# Substitutions in an antibody Fv directed at A-type ATP synthase subunit F

The antibody Fv covered a largely helical surface of A-type ATP synthase subunit F from Methanococcales, together with adjoining loop and strand residues. Acidic and basic side chains lay there among nonpolar ones. All structures were predicted, and every judgement of binding was computed from their interfaces rather than measured.

Target sequence: MRIGVVGDPDVVAGFRLAGLTDVYEVNSPEQAAKAIEELNSNSEIGLIITTERIGEKIRDAISSIKKVVVEVPDKNGPIVRENDPVKVLVRNAVGVDIK

Starting Fv: VH: EVQLVESGGGLVQPGGSLRLSCAASGFTFSDHRMNWVRQAPGKGLEWVGEIKSKRRGYTTHYAESVKGRFTISRDDSKNSLYLQMNSLKTEDTAVYYCARLYYVDLSSSSGGTKYKPWGQGTTVTVSS VL: DIVMTQTPLSLSVTPGQPASISCKSSQSFDENDAFEGLNWVLQKPGQSPQRLIYENSYRASGVPDRFSGSGSGTDFTLKISRVEAEDVGVYYCMQTLQGVTFGQGTKLEIK

In silico complex, binder last:
Amino acid sequence: MRIGVVGDPDVVAGFRLAGLTDVYEVNSPEQAAKAIEELNSNSEIGLIITTERIGEKIRDAISSIKKVVVEVPDKNGPIVRENDPVKVLVRNAVGVDIK
Amino acid sequence: EVQLVESGGGLVQPGGSLRLSCAASGFTFSDHRMNWVRQAPGKGLEWVGEIKSKRRGYTTHYAESVKGRFTISRDDSKNSLYLQMNSLKTEDTAVYYCARLYYVDLSSSSGGTKYKPWGQGTTVTVSS
Amino acid sequence: DIVMTQTPLSLSVTPGQPASISCKSSQSFDENDAFEGLNWVLQKPGQSPQRLIYENSYRASGVPDRFSGSGSGTDFTLKISRVEAEDVGVYYCMQTLQGVTFGQGTKLEIK
């Protein structure tokens, strides 16, 4: 199962540096909602990452899908560490949402 | 159809207390950050505060003018938002609205609806 | 913290003529973040407020295309290409970057 990302240019750049390839750069709430729906329809995508600010803007679109959506702070992008940052992000996301 | 209905306003003396309610329908209330906004007679709009969703830990933030005196809470099982107002001052006299200030409606089903309203508001008068 | 300053505070416009309202923010909006944008709210006489524009320039559902928003950074503008009688009311800019702050409001009237 792969991870999809929806974010503004700065956020997407950060996730690309972390090694994620299924990333959608969006510049409006309408584009963000389309990206979320496209990722939700993709059977290879098991988890969607977006930002808290995007989530605030398109809350009903996110609430209407069943895939797990993780919303991270959007000002600093992902936390990059010496460890495997992709595994850290996934572990934190899965642990938070599964609860 | 989205609806927000404020209630609980009335006349109260300075130093008194009042509890406002907002009944929500037509959206998944528990997923949304909710806000209180007020408007004094003849004045502009003033944000009172917010309460975040369960996903965000129900954290609250307040305008400085009401901090320590007002408390925002919610009951997701009743789709209801509340504002507890204590130590009321004459400056708190206003119409109080509940609102979704961050959310953007992307629905294309807006044929008969223009400029979707917040709610109608509820009036609080603080007078000696 | 963030102060939103509107100009003018009052407009008197002949029907069919354009109108323009300015809003300046004491803090810059991040131009690279498409989701940190300015909102415009309209309060018609005797009614509750309604969202008009979000994210600087997108019209809310049901808003006529004679309304347009523009700007970035600290300077934002709402324009009405041809004012109609139904456009009377008070227009507010609103920031949601750090808490929520409204501008003072601009009252639009028909001459």

Numbering ran sequentially along each chain, and binder residues are marked heavy or light. Each variant was made from, and compared with, the incumbent, meaning the best design up to that point.

## Light F to Q at position 35

Changing F to Q at light position 35 gave a poorer predicted binder. In CDR-L1, the ring had rested against target V26, S28, P29, A32 and I54, whereas the variant could not be placed reliably. A polar amide was probably an inadequate cover for this mostly nonpolar patch.

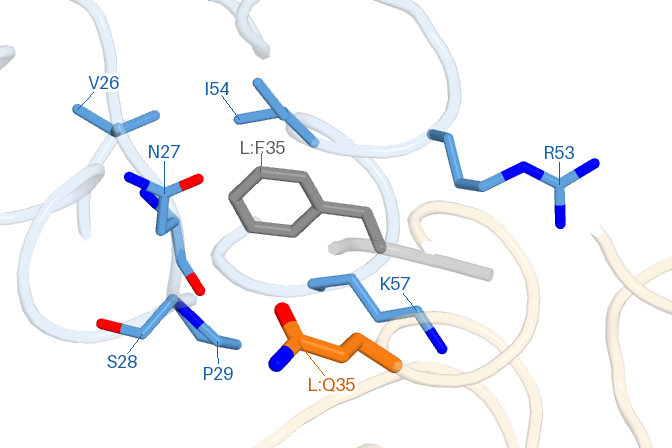
Light F (gray) to Q (orange) at position 35, overlaid on the earlier pose, with target residues including V26, P29 and I54 in blue. Each close-up shows one of several predicted models, with close polar atoms joined by dashes; the text counts only contacts that most of the models share.

## Heavy D to W at position 31

The substitution of D to W at heavy position 31 also produced a poorer predicted binder. This CDR-H1 aspartate had hydrogen-bonded to target S63 and, through its backbone, to target R59. With tryptophan the binding mode became uncertain, perhaps because the bulky ring did not fit this polar site.

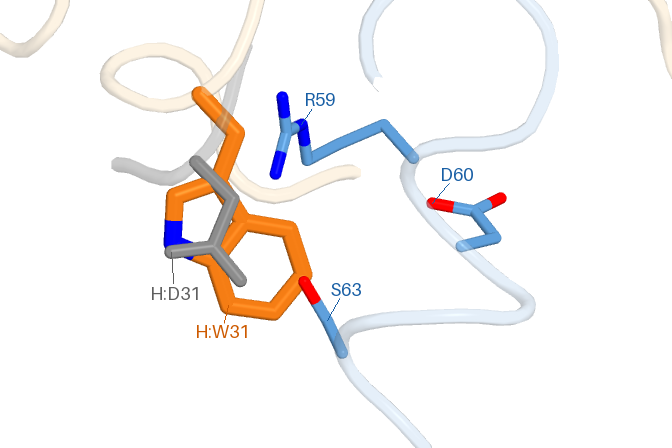
Heavy D to W at position 31, beside target R59, D60 and S63.

## Light D to F at position 33

With D to F at light position 33, the Fv was a comparable predicted binder. The CDR-L1 aspartate had sat near the like charges of target D8 and D74, while phenylalanine leaned against target R53. Removing the apparent repulsion brought no clear benefit, and the incumbent stayed.

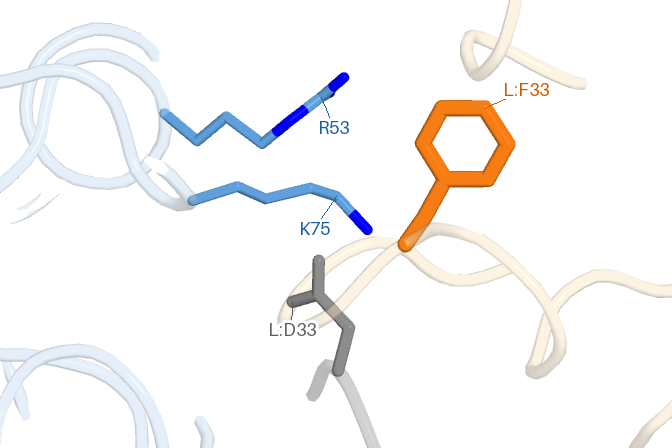
Light D to F at position 33, with the old binder overlaid on the new pose near target R53 and K75.

## Light E to G at position 36

E to G at light position 36 made neither a better nor a poorer predicted binder. Glycine gave up the CDR-L1 salt bridge to target R53 and held no consistent contact. Elsewhere, heavy R56 paired with target E52 and no longer lay close to target R59, which may have compensated.

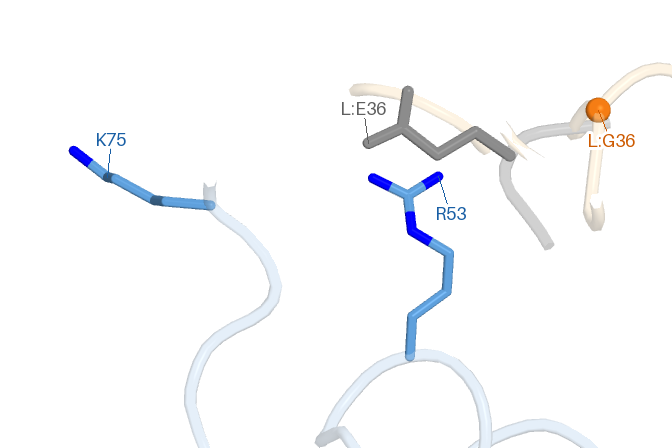
Light E to G at position 36, with target R53 and K75.

## Heavy L to F at position 106

A poorer predicted binder resulted from L to F at heavy position 106. The CDR-H3 leucine had lain against target P29 and E30, and phenylalanine reached target A33 and I58 as well. These broader contacts did not explain the decline.

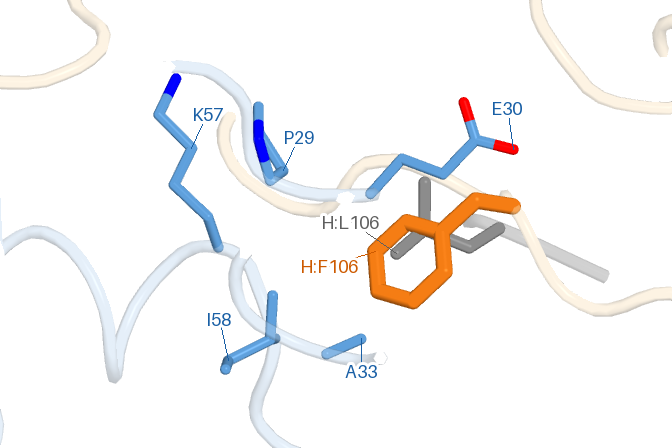
Heavy L to F at position 106, among target P29, E30, A33 and I58.

## Light N to K at position 32

The variant carrying N to K at light position 32 was a similar predicted binder. Asparagine in CDR-L1 had only grazed target D8 and D10, and lysine merely brushed the latter. The position seemed too peripheral for a complementary charge to matter.

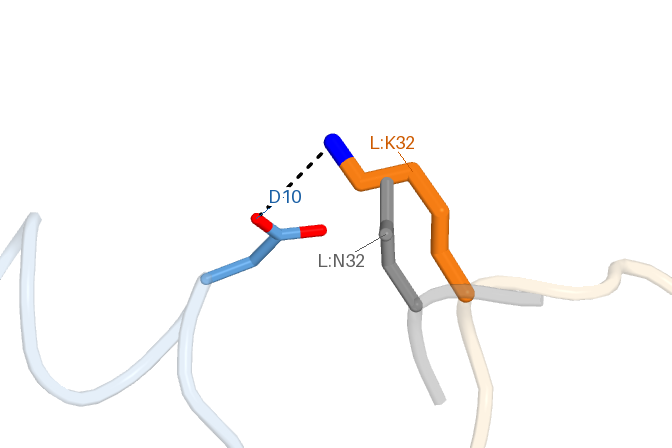
Light N to K at position 32, near target D10.

## Heavy R to W at position 55

R to W at heavy position 55 made the Fv a poorer predicted binder. The CDR-H2 arginine had been near the like charge of target R59, yet its replacement left no dependable model of the complex. A flexible, charged side chain may have suited these polar surroundings better than a rigid indole.

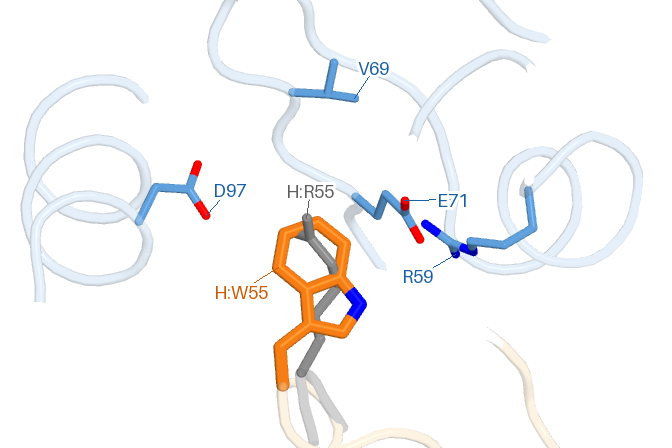
Heavy R to W at position 55, overlaid on the earlier pose beside target R59, V69 and E71.

## Heavy D to S at position 31

Changing D to S at heavy position 31 yielded a roughly equivalent predicted binder. Serine preserved the hydrogen bonds to target R59 and S63, and heavy R56 gained a salt bridge to target E52. Set beside the tryptophan result, this suggested that small size and hydrogen bonding mattered more here than charge.

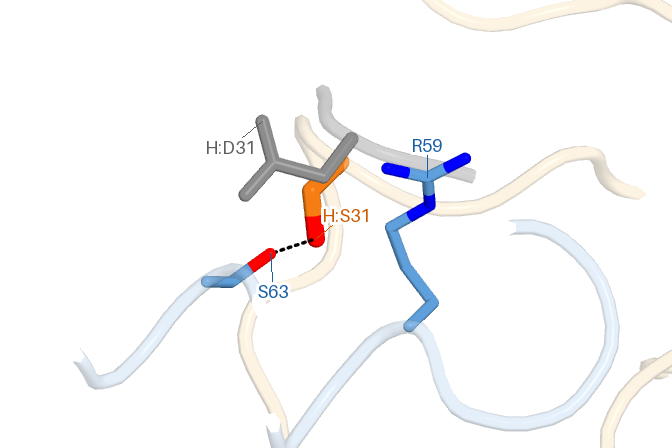
Heavy D to S at position 31, with target R59 and S63.

## Heavy L to K at position 106

After L to K at heavy position 106, the Fv was a poorer predicted binder. Leucine's contact with target P29 and E30 gave way to an uncertain placement of the binder. Despite the nearby glutamate, a full positive charge may have been costly against the nonpolar part of this surface.

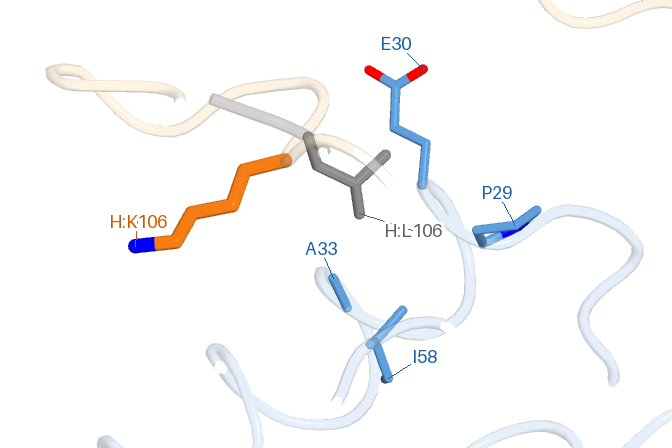
Heavy L to K at position 106, overlaid on the earlier pose near target P29, E30, A33 and I58.

## Heavy R to K at position 33

R to K at heavy position 33 left a predicted binder on a par with the incumbent. Lysine did not maintain the CDR-H1 salt bridge to target E56, but heavy R56 took over that partner. Heavy Y102 and L106 gained contact with target K57 and A61 respectively, while heavy D31 and Y103 lost their hydrogen bonds to target R59 and D60. The gains and losses apparently balanced.

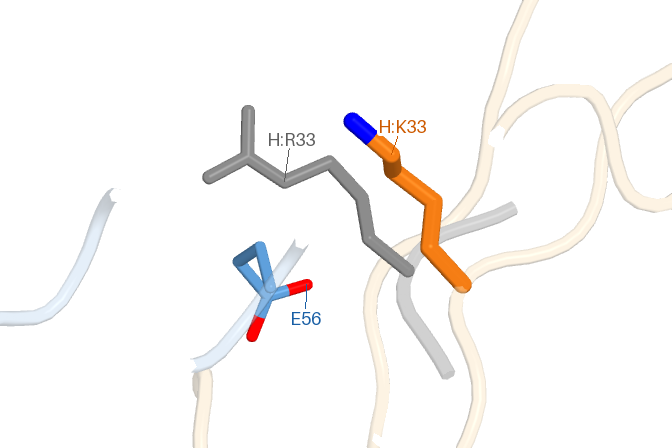
Heavy R to K at position 33, beside target E56.

## Light A to P at position 34

Changing A to P at light position 34 gave a far better predicted binder, which became the incumbent. Alanine had touched target N27, and proline extended this contact to target D8. Light F35 also reached target D8, while heavy R55 and V104 settled against target E71 and K57 respectively. Because proline restricts the backbone, it may have held CDR-L1 in a shape that seated both chains more closely.

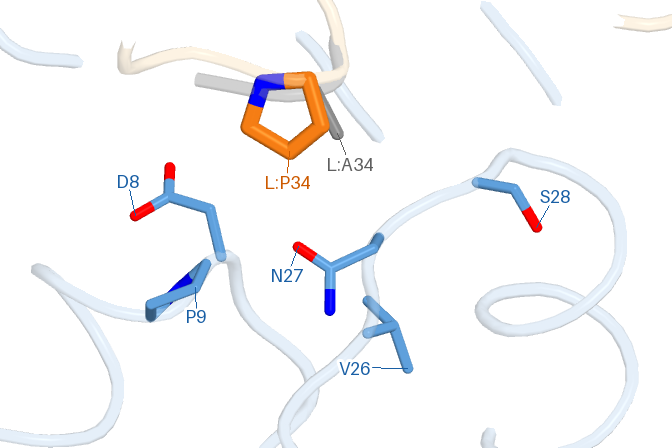
Light A to P at position 34, with target D8, P9 and N27.

## Heavy R to Y at position 56

The variant with R to Y at heavy position 56 was a better predicted binder and was carried forward. The CDR-H2 arginine had formed a salt bridge with target E71 but lay near the positive target R59. Tyrosine hydrogen-bonded to that glutamate and kept the contact with target E52, which gained salt bridges to heavy R33 and K52. The benefit plausibly came from shedding repulsion while retaining a polar bond.

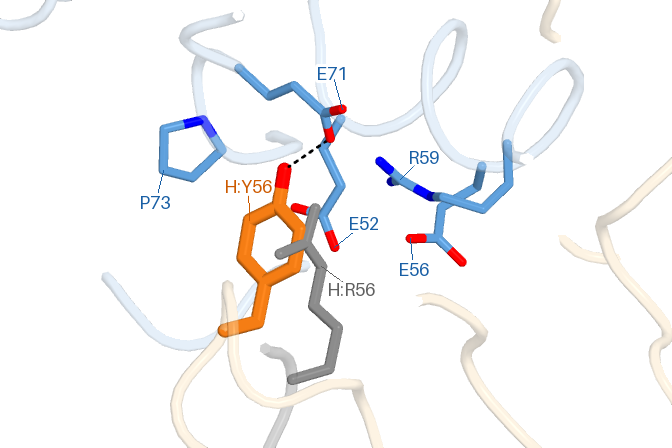
Heavy R to Y at position 56, among target E52, R59 and E71.

## Heavy L to P at position 106

L to P at heavy position 106 produced a predicted binder level with the new incumbent. Proline still met target P29 and E30, and heavy Y103 gained contact with target K57, I58 and R59. A compact nonpolar residue appeared sufficient, but leucine was retained.

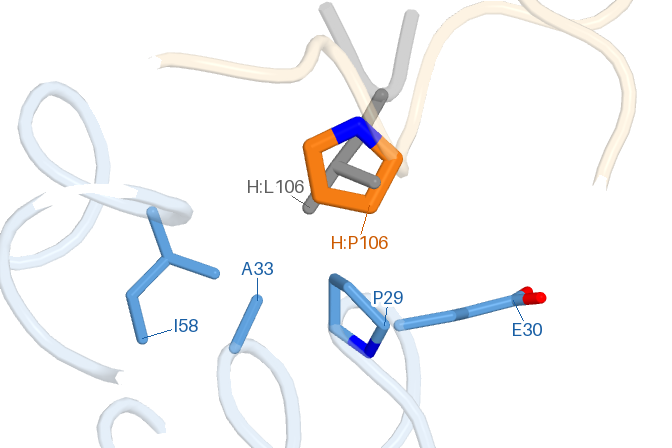
Heavy L to P at position 106, beside target P29 and E30.

## Heavy L to I at position 106

A comparable predicted binder also followed from L to I at heavy position 106. Isoleucine kept leucine's contacts and added target I58, which heavy Y103 now touched as well. The extra nonpolar contact brought no evident advantage.

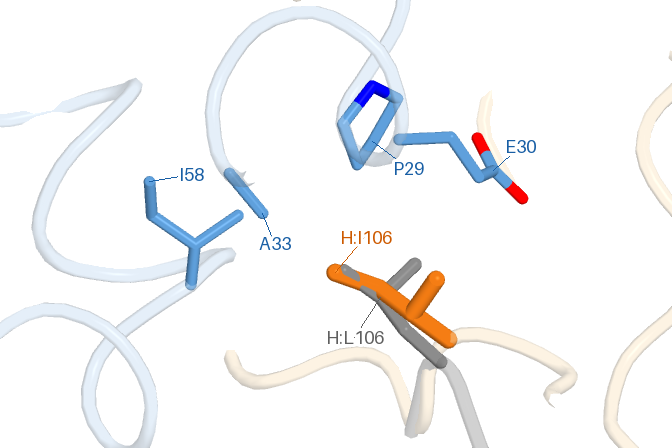
Heavy L to I at position 106, with target P29, E30 and I58.

## Heavy L to H at position 106

With L to H at heavy position 106, the Fv remained a similar predicted binder. Histidine added target A33 and I58 to leucine's contacts, and heavy Y103 lay along target K57, I58 and R59. Phenylalanine had reached the same residues as histidine yet fared worse, albeit in an earlier incumbent, so its own contacts did not account for the difference.

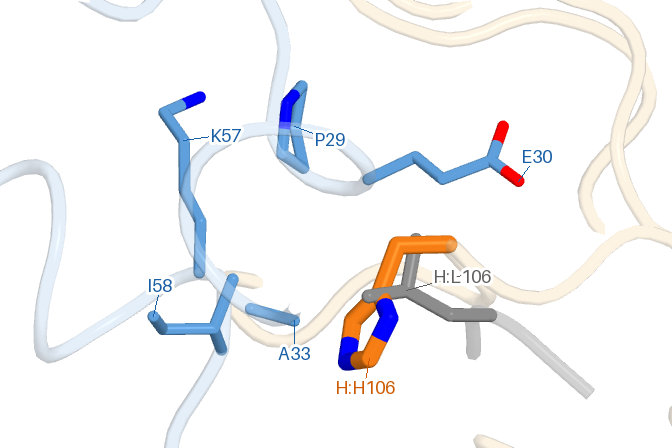
Heavy L to H at position 106, among target P29, E30, A33 and I58.

## Heavy Y to T at position 103

Y to T at heavy position 103 made a better predicted binder, which replaced the incumbent. The CDR-H3 tyrosine had rested on target D60 and hydrogen-bonded to it. Threonine instead formed a backbone-to-backbone hydrogen bond with target E56 and bonded to the backbone of target K57, although light F35 lost contact with that lysine. The smaller residue probably let the loop approach the target's main chain.

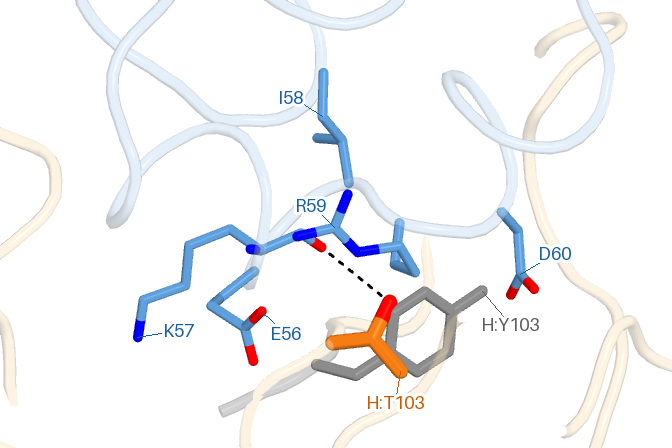
Heavy Y to T at position 103, with target E56, K57 and D60.

## The final design and the target's preferences

The best design combined A to P at light position 34, R to Y at heavy position 56 and Y to T at heavy position 103. It was a far better predicted binder than the starting Fv, and its interface was modelled with confidence.

Final Fv: VH: EVQLVESGGGLVQPGGSLRLSCAASGFTFSDHRMNWVRQAPGKGLEWVGEIKSKRYGYTTHYAESVKGRFTISRDDSKNSLYLQMNSLKTEDTAVYYCARLYTVDLSSSSGGTKYKPWGQGTTVTVSS VL: DIVMTQTPLSLSVTPGQPASISCKSSQSFDENDPFEGLNWVLQKPGQSPQRLIYENSYRASGVPDRFSGSGSGTDFTLKISRVEAEDVGVYYCMQTLQGVTFGQGTKLEIK

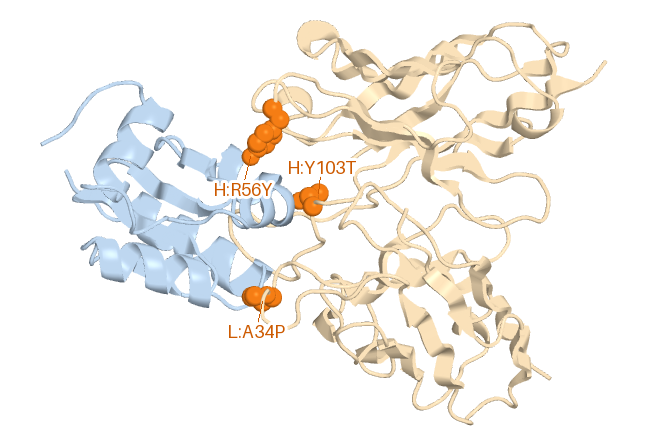
The final complex, with the target pale blue, the binder pale orange and the side chains that differ from the start as orange spheres.

In the light chain, the predictions favored proline at position 34 beside an aromatic residue at position 35, which covered the patch around target V26, P29 and I54. In the heavy chain, they favored a small hydrogen-bonding residue at position 31, a neutral hydrogen-bond donor such as tyrosine at position 56, and threonine at position 103 to engage the target backbone. Arginine was preferred to tryptophan at heavy position 55, where it ultimately paired with target E71. Salt bridges from heavy R33, heavy R100 and light E55 to target E56, D60 and K57 respectively also spanned the interface, although the first was replaceable and the others went untested.

Heavy position 106 accepted leucine, isoleucine, proline or histidine, but the predictions argued against phenylalanine or lysine there, as they did against tryptophan at heavy position 31 and glutamine at light position 35. Altering the charge at light positions 32, 33 or 36 made little difference. Overall, the predictions appeared to favor a covered nonpolar patch and well-placed hydrogen bonds over added side-chain bulk.